Client: The target is an ArnR1-like winged helix-turn-helix domain-containing protein from Methanobrevibacter, possibly just one domain of it.

Target sequence: MKAVSYIKRSNNRYVLVMNMNGKFKMPSEIASEMDLRINQISAVLSDLKKEDIVTCINEEEKVGRLYKLTDKGLEAYKVIKTNEEIQ

Starting nanobody: QVQLQESGGGLVQAGGSLRLSCAGSGRTGPMEIVAWFRQAPGKEREFVSSINMAGNILVYRDSVKGRFTIARDNAANAVYLQMNSLKPEDTAVYYCAADFADLPGIYWGQGTQVTVSS

Computed backbone of the complex, before any changes:
Amino acid sequence: MKAVSYIKRSNNRYVLVMNMNGKFKMPSEIASEMDLRINQISAVLSDLKKEDIVTCINEEEKVGRLYKLTDKGLEAYKVIKTNEEIQ
Amino acid sequence: QVQLQESGGGLVQAGGSLRLSCAGSGRTGPMEIVAWFRQAPGKEREFVSSINMAGNILVYRDSVKGRFTIARDNAANAVYLQMNSLKPEDTAVYYCAADFADLPGIYWGQGTQVTVSS
């Protein structure tokens, strides 16, 4: 549950995780979806990565980097989504 | 129930070729991003290659560049990994993973064995 609280405490972390919807995302896609600059998205992804909520599956690449939720992140996402749907 | 199905694995001598396929079982919607991973015994699963929905962003791990080619056939709702000039270090179980336009989440296949002998 630390991950759930960490995600929900920041609007940018929350929106990013929920918009990923458990899928693969490139930083440029996320930036467009959230109407934020790429460096802002990189900062949010970095924060989530430090907490083991997201991971980059091809870190050595400079173009086409893909992010996904870790097992920890996916569990937190499902908890958040389920709680919101029970209403 | 949505599942991905890999096929095309097998035993091949070094220098040989194999073509892996990835298709959705029980799916009518298109795959969007598709990625191939591989896992050798006792090692962590590693990224091999990926292709986006438009087919214009192709990514390869450095060790397979020039030998492997990823391609998609949207009419067949399938993705292929052509593996040429195979080396013993390419021996692994190969997995595809994909997301779908109309579903949340990432879906994984059960894997196909590729074995490259000297």

Consultant: Every structure here, and every verdict that binding rises, falls or holds, comes from computation rather than measurement.

Client: Numbering sequentially along each chain, the first step changes the nanobody's Asp99 to Asn. This CDR3 residue rests against target Lys23 and hydrogen-bonds to the backbone of target Phe24. Say whether the replacement raises predicted binding.

Consultant: It does, and this becomes the baseline. Asn99 keeps both contacts and adds packing against target Phe24, as does framework Phe37. A neutral amide may be easier to bury beside that ring than a charged carboxylate.

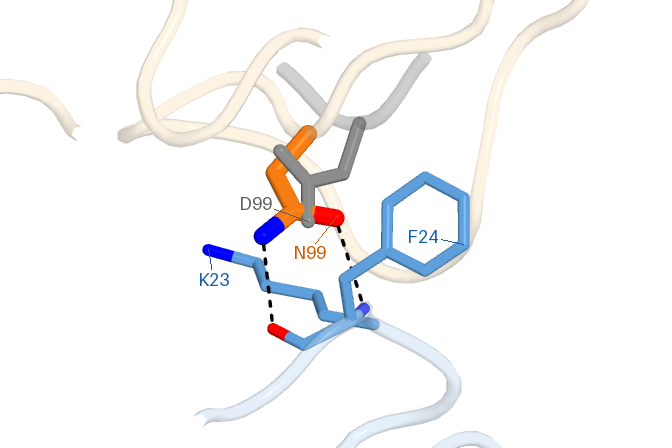
Asp99 to Asn beside target Lys23 and Phe24, with the old side chain gray, the new one orange and the target blue. Throughout, dashed lines are the polar contacts of just the one model drawn; some don't hold up in repeat predictions, and the text doesn't count them.

Client: Next come Ser50 to Met and Asn99 to Trp. Ser50, in CDR2, only grazes target Leu66, while Asn99 has the contacts just described. Could these cost the binder some grip?

Consultant: Yes, the predicted grip loosens greatly, so the baseline stays. No reliable pose emerges. Tryptophan may be too bulky for asparagine's place, but the two replacements can't be separated.

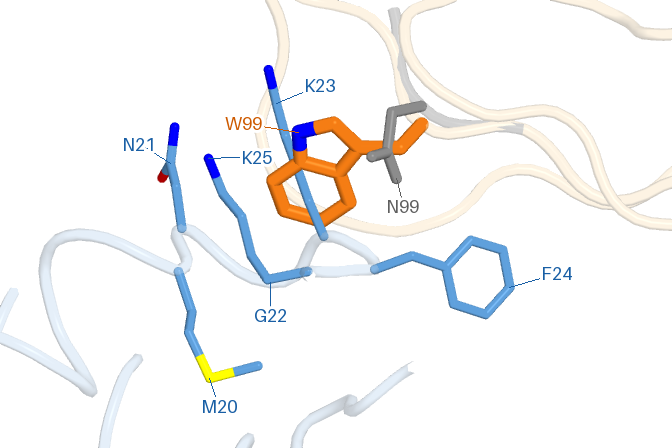
Asn99 to Trp, laid onto the earlier design's pose, with target residues Met20 through Lys25.

Client: In CDR2, Ile57 lies against target Met26, and Val59 against target Glu61 and Gly64. What is the expected outcome of Ile57 to Phe with Val59 to His?

Consultant: Probably diminished binding, so neither is kept. Phe57 still meets target Met26, while His59 trades target Glu61 for Val63 and keeps Gly64. Even a new salt bridge from binder Arg61 to target Glu60 doesn't compensate. One or both rings may fit less well than the branched side chains.

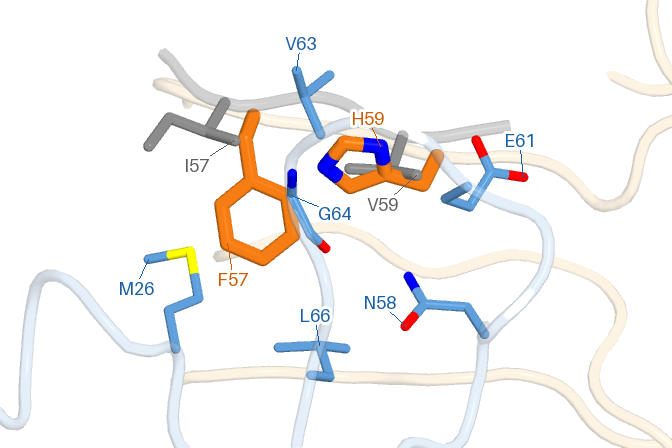
Ile57 to Phe and Val59 to His near target Met26, Glu61, Val63 and Gly64.

Client: Gly55 in CDR2 has no steady contact, and Leu103 in CDR3 just brushes target Lys23. Say whether Gly55 to Arg with Leu103 to Ile raises binding.

Consultant: It does in the prediction, and both join the baseline. Arg55 hydrogen-bonds to target Ser28 and lies against Glu29, while Ile103 still only brushes target Lys23. Binder Asn52 gains a hydrogen bond to target Glu29, Pro104 meets target Asn21, and Ala35 takes over from Phe37 against target Phe24. A long, positive side chain plausibly suits this acidic helix surface, though neither replacement is isolated.

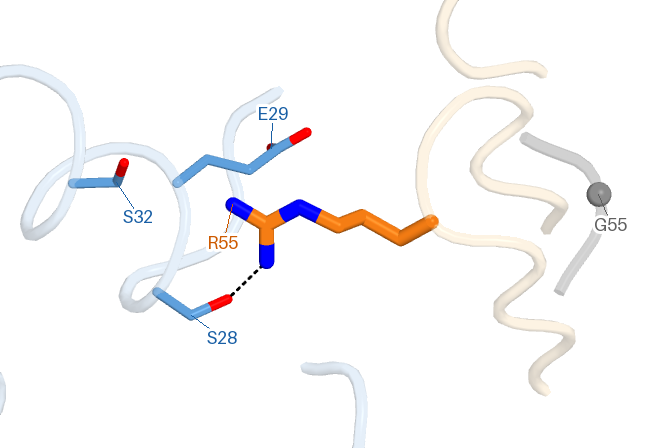
Gly55 to Arg near target Ser28, Glu29 and Ser32, with the old binder laid onto the new pose.

Client: Ala97 in CDR3 sits against target Phe24. Could Ala97 to Val cost some grip?

Consultant: Yes, the modelled grip loosens sharply, and alanine stays. Val97 still touches target Phe24, but binder Ala35 no longer does, and framework Phe47 picks up target Glu61. Two extra methyl groups seem enough to disturb how the ring is seated.

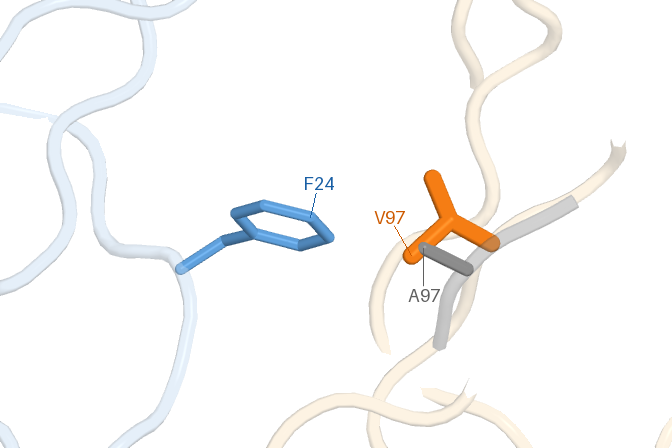
Ala97 to Val beside target Phe24.

Client: Gly105 in CDR3 makes a backbone-to-backbone hydrogen bond with target Asn21. What is expected of Gly105 to Gln?

Consultant: Probably weaker binding, so it is set aside. Gln105 loses that bond and only skims target Asn21, Gly22 and Lys23, while binder Ala35 leaves target Phe24. The lost backbone pairing is a likely cause.

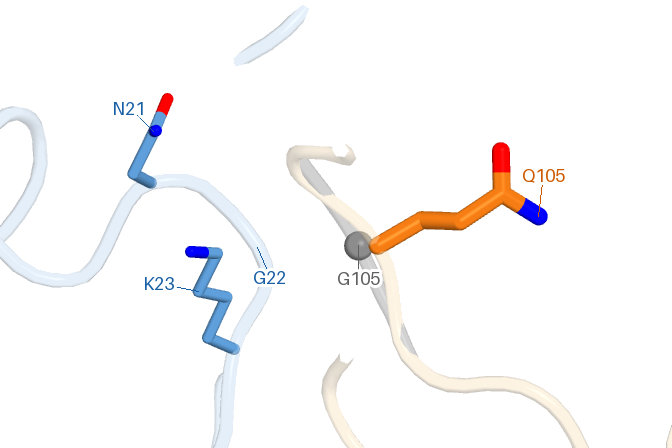
Gly105 to Gln beside target Asn21, Gly22 and Lys23.

Client: Asn99 touches target Lys23 and Phe24 and bonds to the latter's backbone, while Phe100 hydrogen-bonds through its own backbone to target Lys23. Say whether Asn99 to Tyr with Phe100 to Tyr raises binding.

Consultant: It doesn't; predicted binding falls steeply, and the baseline stands. The complex has no dependable pose. Both variants with a large ring at 99 behave this way, which suggests crowding, though each carries a second replacement.

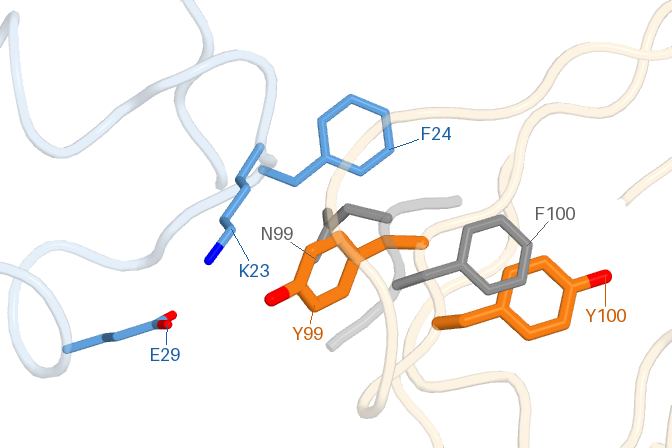
Asn99 to Tyr and Phe100 to Tyr with target Lys23, Phe24 and Glu29.

Client: Asn52 in CDR2 touches target Met26 and hydrogen-bonds to Glu29. Ile106 in CDR3 pairs backbones with target Gly22 and nestles against Lys23, Phe24 and Lys68. Could Asn52 to Asp with Ile106 to Val cost some grip?

Consultant: Yes, the computed grip is far looser, and both are dropped. Asp52 loses the bond to target Glu29 and scarcely reaches Met26. Val106 falls short of target Lys68, and binder Ala35 loses target Phe24. Repulsion between carboxylates, reduced packing or both could be responsible.

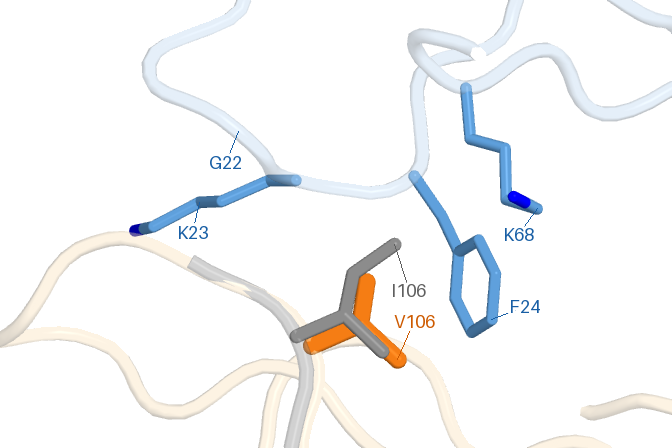
Ile106 to Val among target Gly22, Lys23, Phe24 and Lys68.

Client: In the baseline, Ala35 of CDR1 touches target Phe24. What is the expected outcome of Ala35 to Phe?

Consultant: Probably much weaker binding, so alanine remains. No credible pose is found. The small side chain likely leaves room for the target's ring, and a second ring would compete for that space.

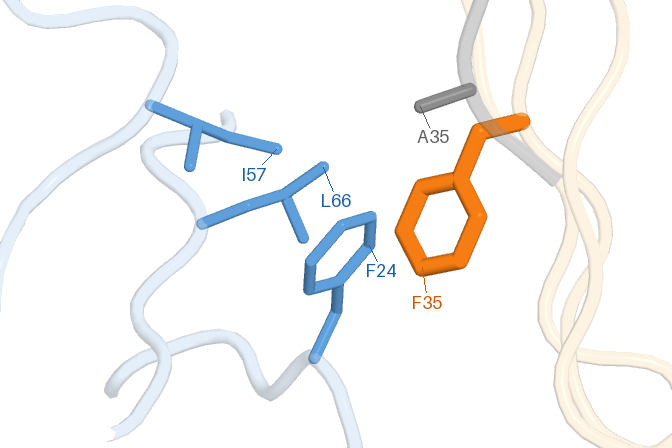
Ala35 to Phe with target Phe24, Ile57 and Leu66.

Client: Back to Asn52, which touches target Met26 and bonds to Glu29. Say whether Asn52 to His raises binding.

Consultant: It doesn't; predicted binding is flat, and the baseline is unchanged. His52 keeps both interactions and also leans on target Glu29. Histidine, like asparagine, can donate a hydrogen bond to a carboxylate, which aspartate normally cannot, and that may be what matters here.

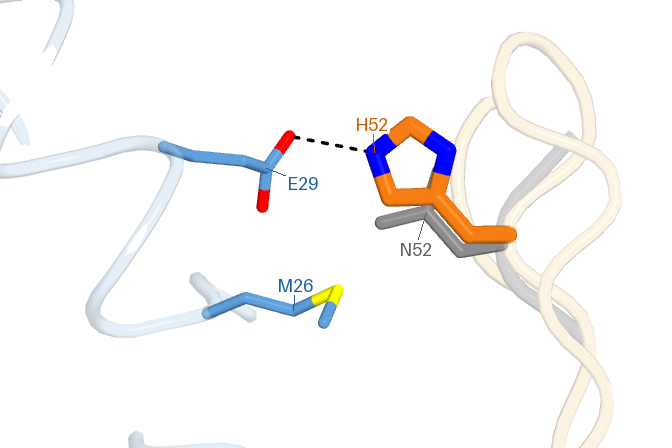
Asn52 to His beside target Met26 and Glu29.

Client: Pro104 in CDR3 rests on target Asn21. Could Pro104 to Ser cost some grip?

Consultant: No, the predicted grip stays about as before, and proline is retained. Ser104 makes the same contact, so the rigid ring seems dispensable.

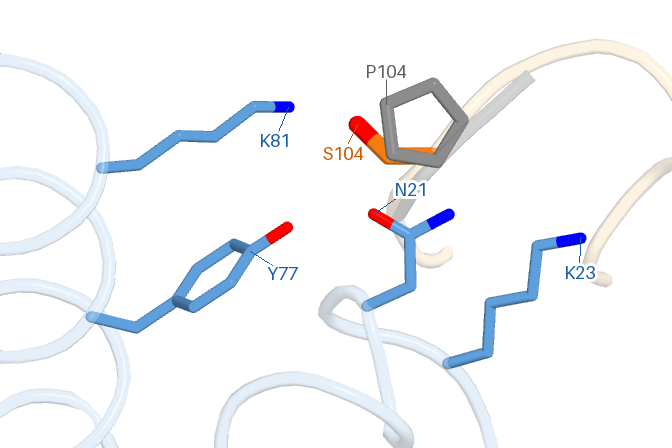
Pro104 to Ser near target Asn21, Lys23, Tyr77 and Lys81.

Client: Met31 in CDR1 has no lasting contact, and Gly105 has its backbone bond to target Asn21. What is expected of Met31 to Leu with Gly105 to Leu?

Consultant: Probably improved binding, and both enter the baseline. Leu31 makes no steady contact either, and Leu105 keeps the backbone bond that glutamine lost. Position 105 can therefore take a side chain, but the contacts don't explain the gain or show which replacement supplies it.

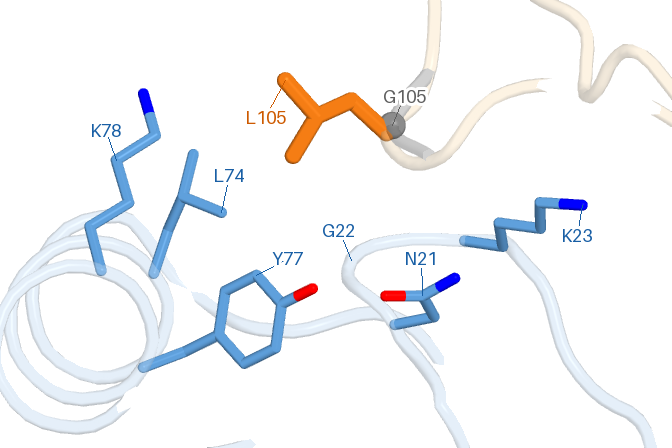
Gly105 to Leu near target Asn21, Gly22, Lys23, Leu74, Tyr77 and Lys78.

Client: Ile106 still bonds to target Gly22 and touches Lys23, Phe24 and Lys68. Say whether Ile106 to Tyr raises binding.

Consultant: It doesn't; it lowers predicted binding greatly, so isoleucine stays. Tyr106 loses target Lys23 but keeps the rest. Binder Ala35 leaves target Phe24, and binder Phe47 gives up target Ile57 and gains Glu61. The larger ring may shift the whole binder.

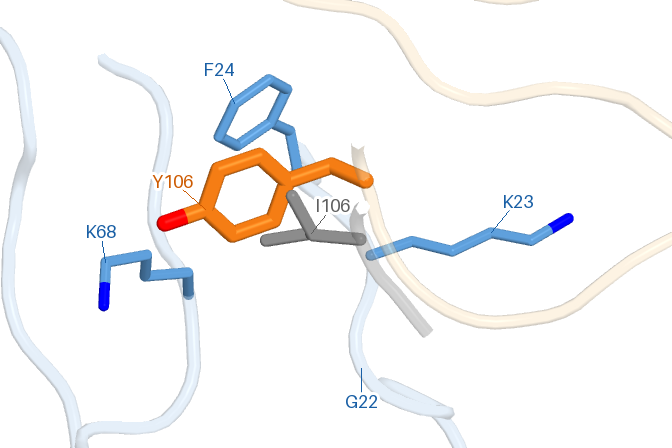
Ile106 to Tyr among target Gly22, Lys23, Phe24 and Lys68.

Client: In this baseline, Arg55 lies against target Glu29, and Phe100's backbone bonds to target Lys23. Could Arg55 to Lys with Phe100 to Arg cost some grip?

Consultant: Yes, the modelled grip is much looser, and neither is kept. Lys55 makes only glancing contact with target Ser28 and Glu29, while Arg100 keeps the backbone bond. A positive charge near target Lys23 may be unfavorable, but this pair alone can't settle that.

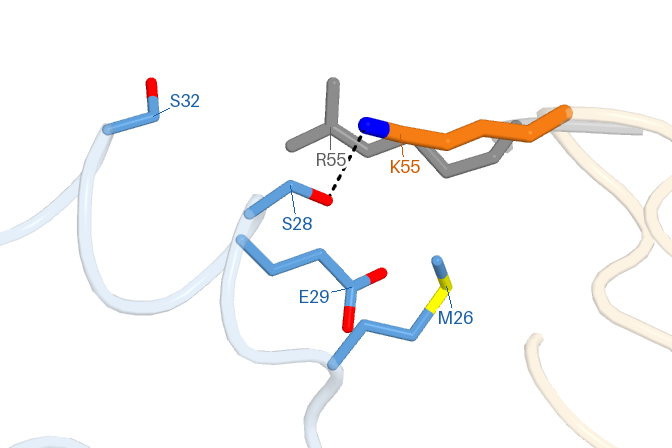
Arg55 to Lys near target Met26, Ser28, Glu29 and Ser32.

Client: What is expected of Ile106 to Phe, at that same spot among target Gly22, Lys23, Phe24 and Lys68?

Consultant: Probably a large loss of binding, leaving the baseline in place. Phe106 touches all four, yet binder Ala35 and Phe47 change contacts as they did with tyrosine, and Leu105 loses its bond to target Asn21. That points to the ring's bulk rather than tyrosine's hydroxyl.

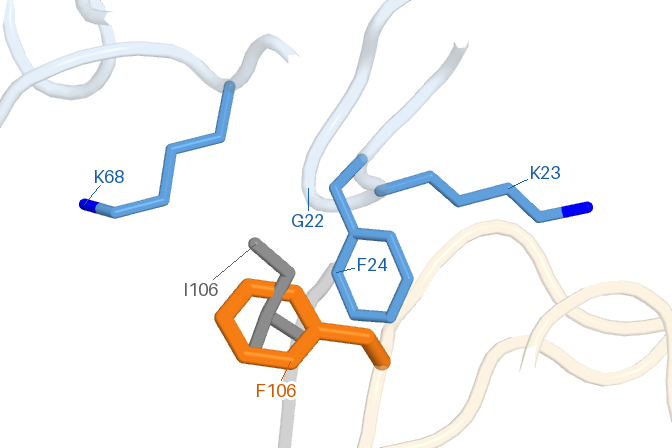
Ile106 to Phe among target Gly22, Lys23, Phe24 and Lys68.

Client: Take Pro104 again, resting on target Asn21. Say whether Pro104 to Glu raises binding.

Consultant: It doesn't; predicted binding drops sharply, and proline stays. Glu104 keeps that contact and adds a salt bridge to target Lys81, a hydrogen bond to Tyr77 and a backbone bond to Gly22. However, binder Ile103 and Leu105 lose their backbone bonds to target Lys23 and Asn21, and Phe47 leaves target Ile57. The new bonds seem to pull the loop out of a better arrangement.

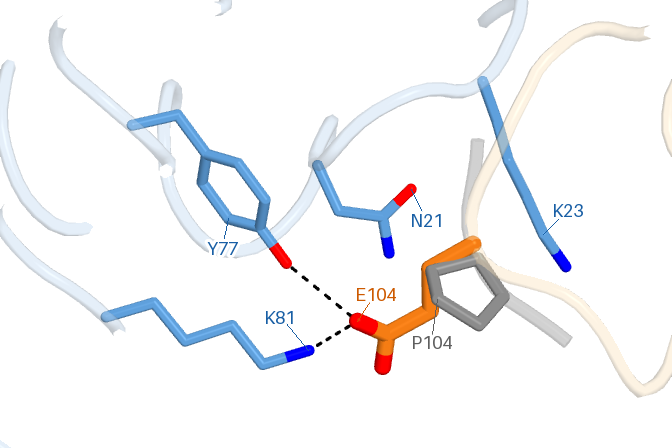
Pro104 to Glu near target Asn21, Lys23, Tyr77 and Lys81.

Client: Could Arg55 to Lys on its own cost some grip, given arginine's contact with target Glu29?

Consultant: No, the predicted grip is about the same, and the baseline keeps arginine. Lys55 only grazes target Ser28 and Glu29, so close packing there seems optional. This makes Phe100 to Arg the likely source of the earlier loss.

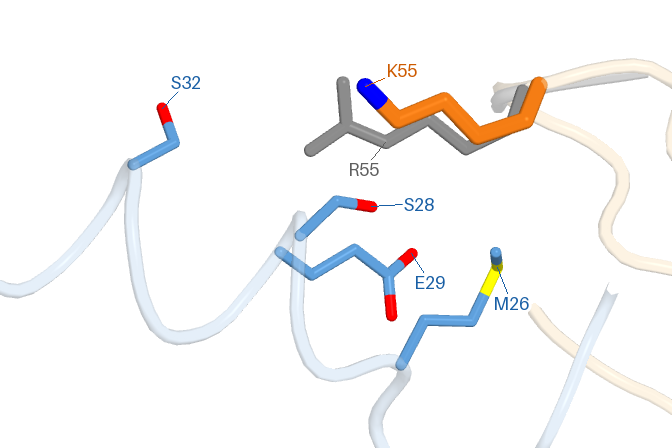
Arg55 to Lys, as a single replacement, near target Met26, Ser28, Glu29 and Ser32.

Client: Which design comes out best overall?

Consultant: The one carrying Met31 to Leu, Gly55 to Arg, Asp99 to Asn, Leu103 to Ile and Gly105 to Leu. It is predicted to bind far better than the start, with a confidently modelled interface.

Its sequence: QVQLQESGGGLVQAGGSLRLSCAGSGRTGPLEIVAWFRQAPGKEREFVSSINMARNILVYRDSVKGRFTIARDNAANAVYLQMNSLKPEDTAVYYCAANFADIPLIYWGQGTQVTVSS

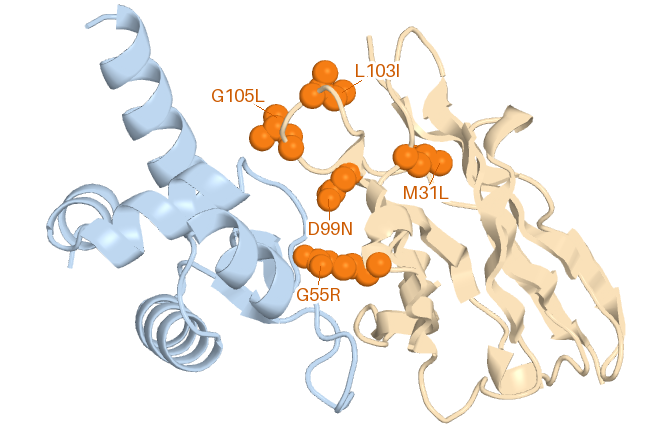
The whole final complex, with the target pale blue, the binder pale orange and side chains that differ from the start as orange spheres.

Client: What does this target want from a binder?

Consultant: The predictions favor a close fit around the target's loop from Asn21 to Phe24. Its Phe24 ring is surrounded by binder Ile33, Ala35, Ala97, Asn99 and Ile106. Keep 35 and 97 small, with a compact neutral amide at 99 and isoleucine at 106. The backbones of binder 100, 103, 105 and 106 hydrogen-bond to that loop, and binder Glu32 forms a salt bridge with target Lys23.

Near target Met26 and Glu29, the predictions favor a hydrogen-bond donor at binder 52 and accept arginine or lysine at 55. Binder Ile57 and Val59 are best left as they are, while framework Phe37 and Phe47 cover target Ile57.

They disfavor added bulk around target Phe24, glutamine at binder 105 and, less certainly, aspartate at 52 or arginine at 100. Avoid, too, new polar bonds that come at the cost of the loop's existing backbone bonds, as with glutamate at 104.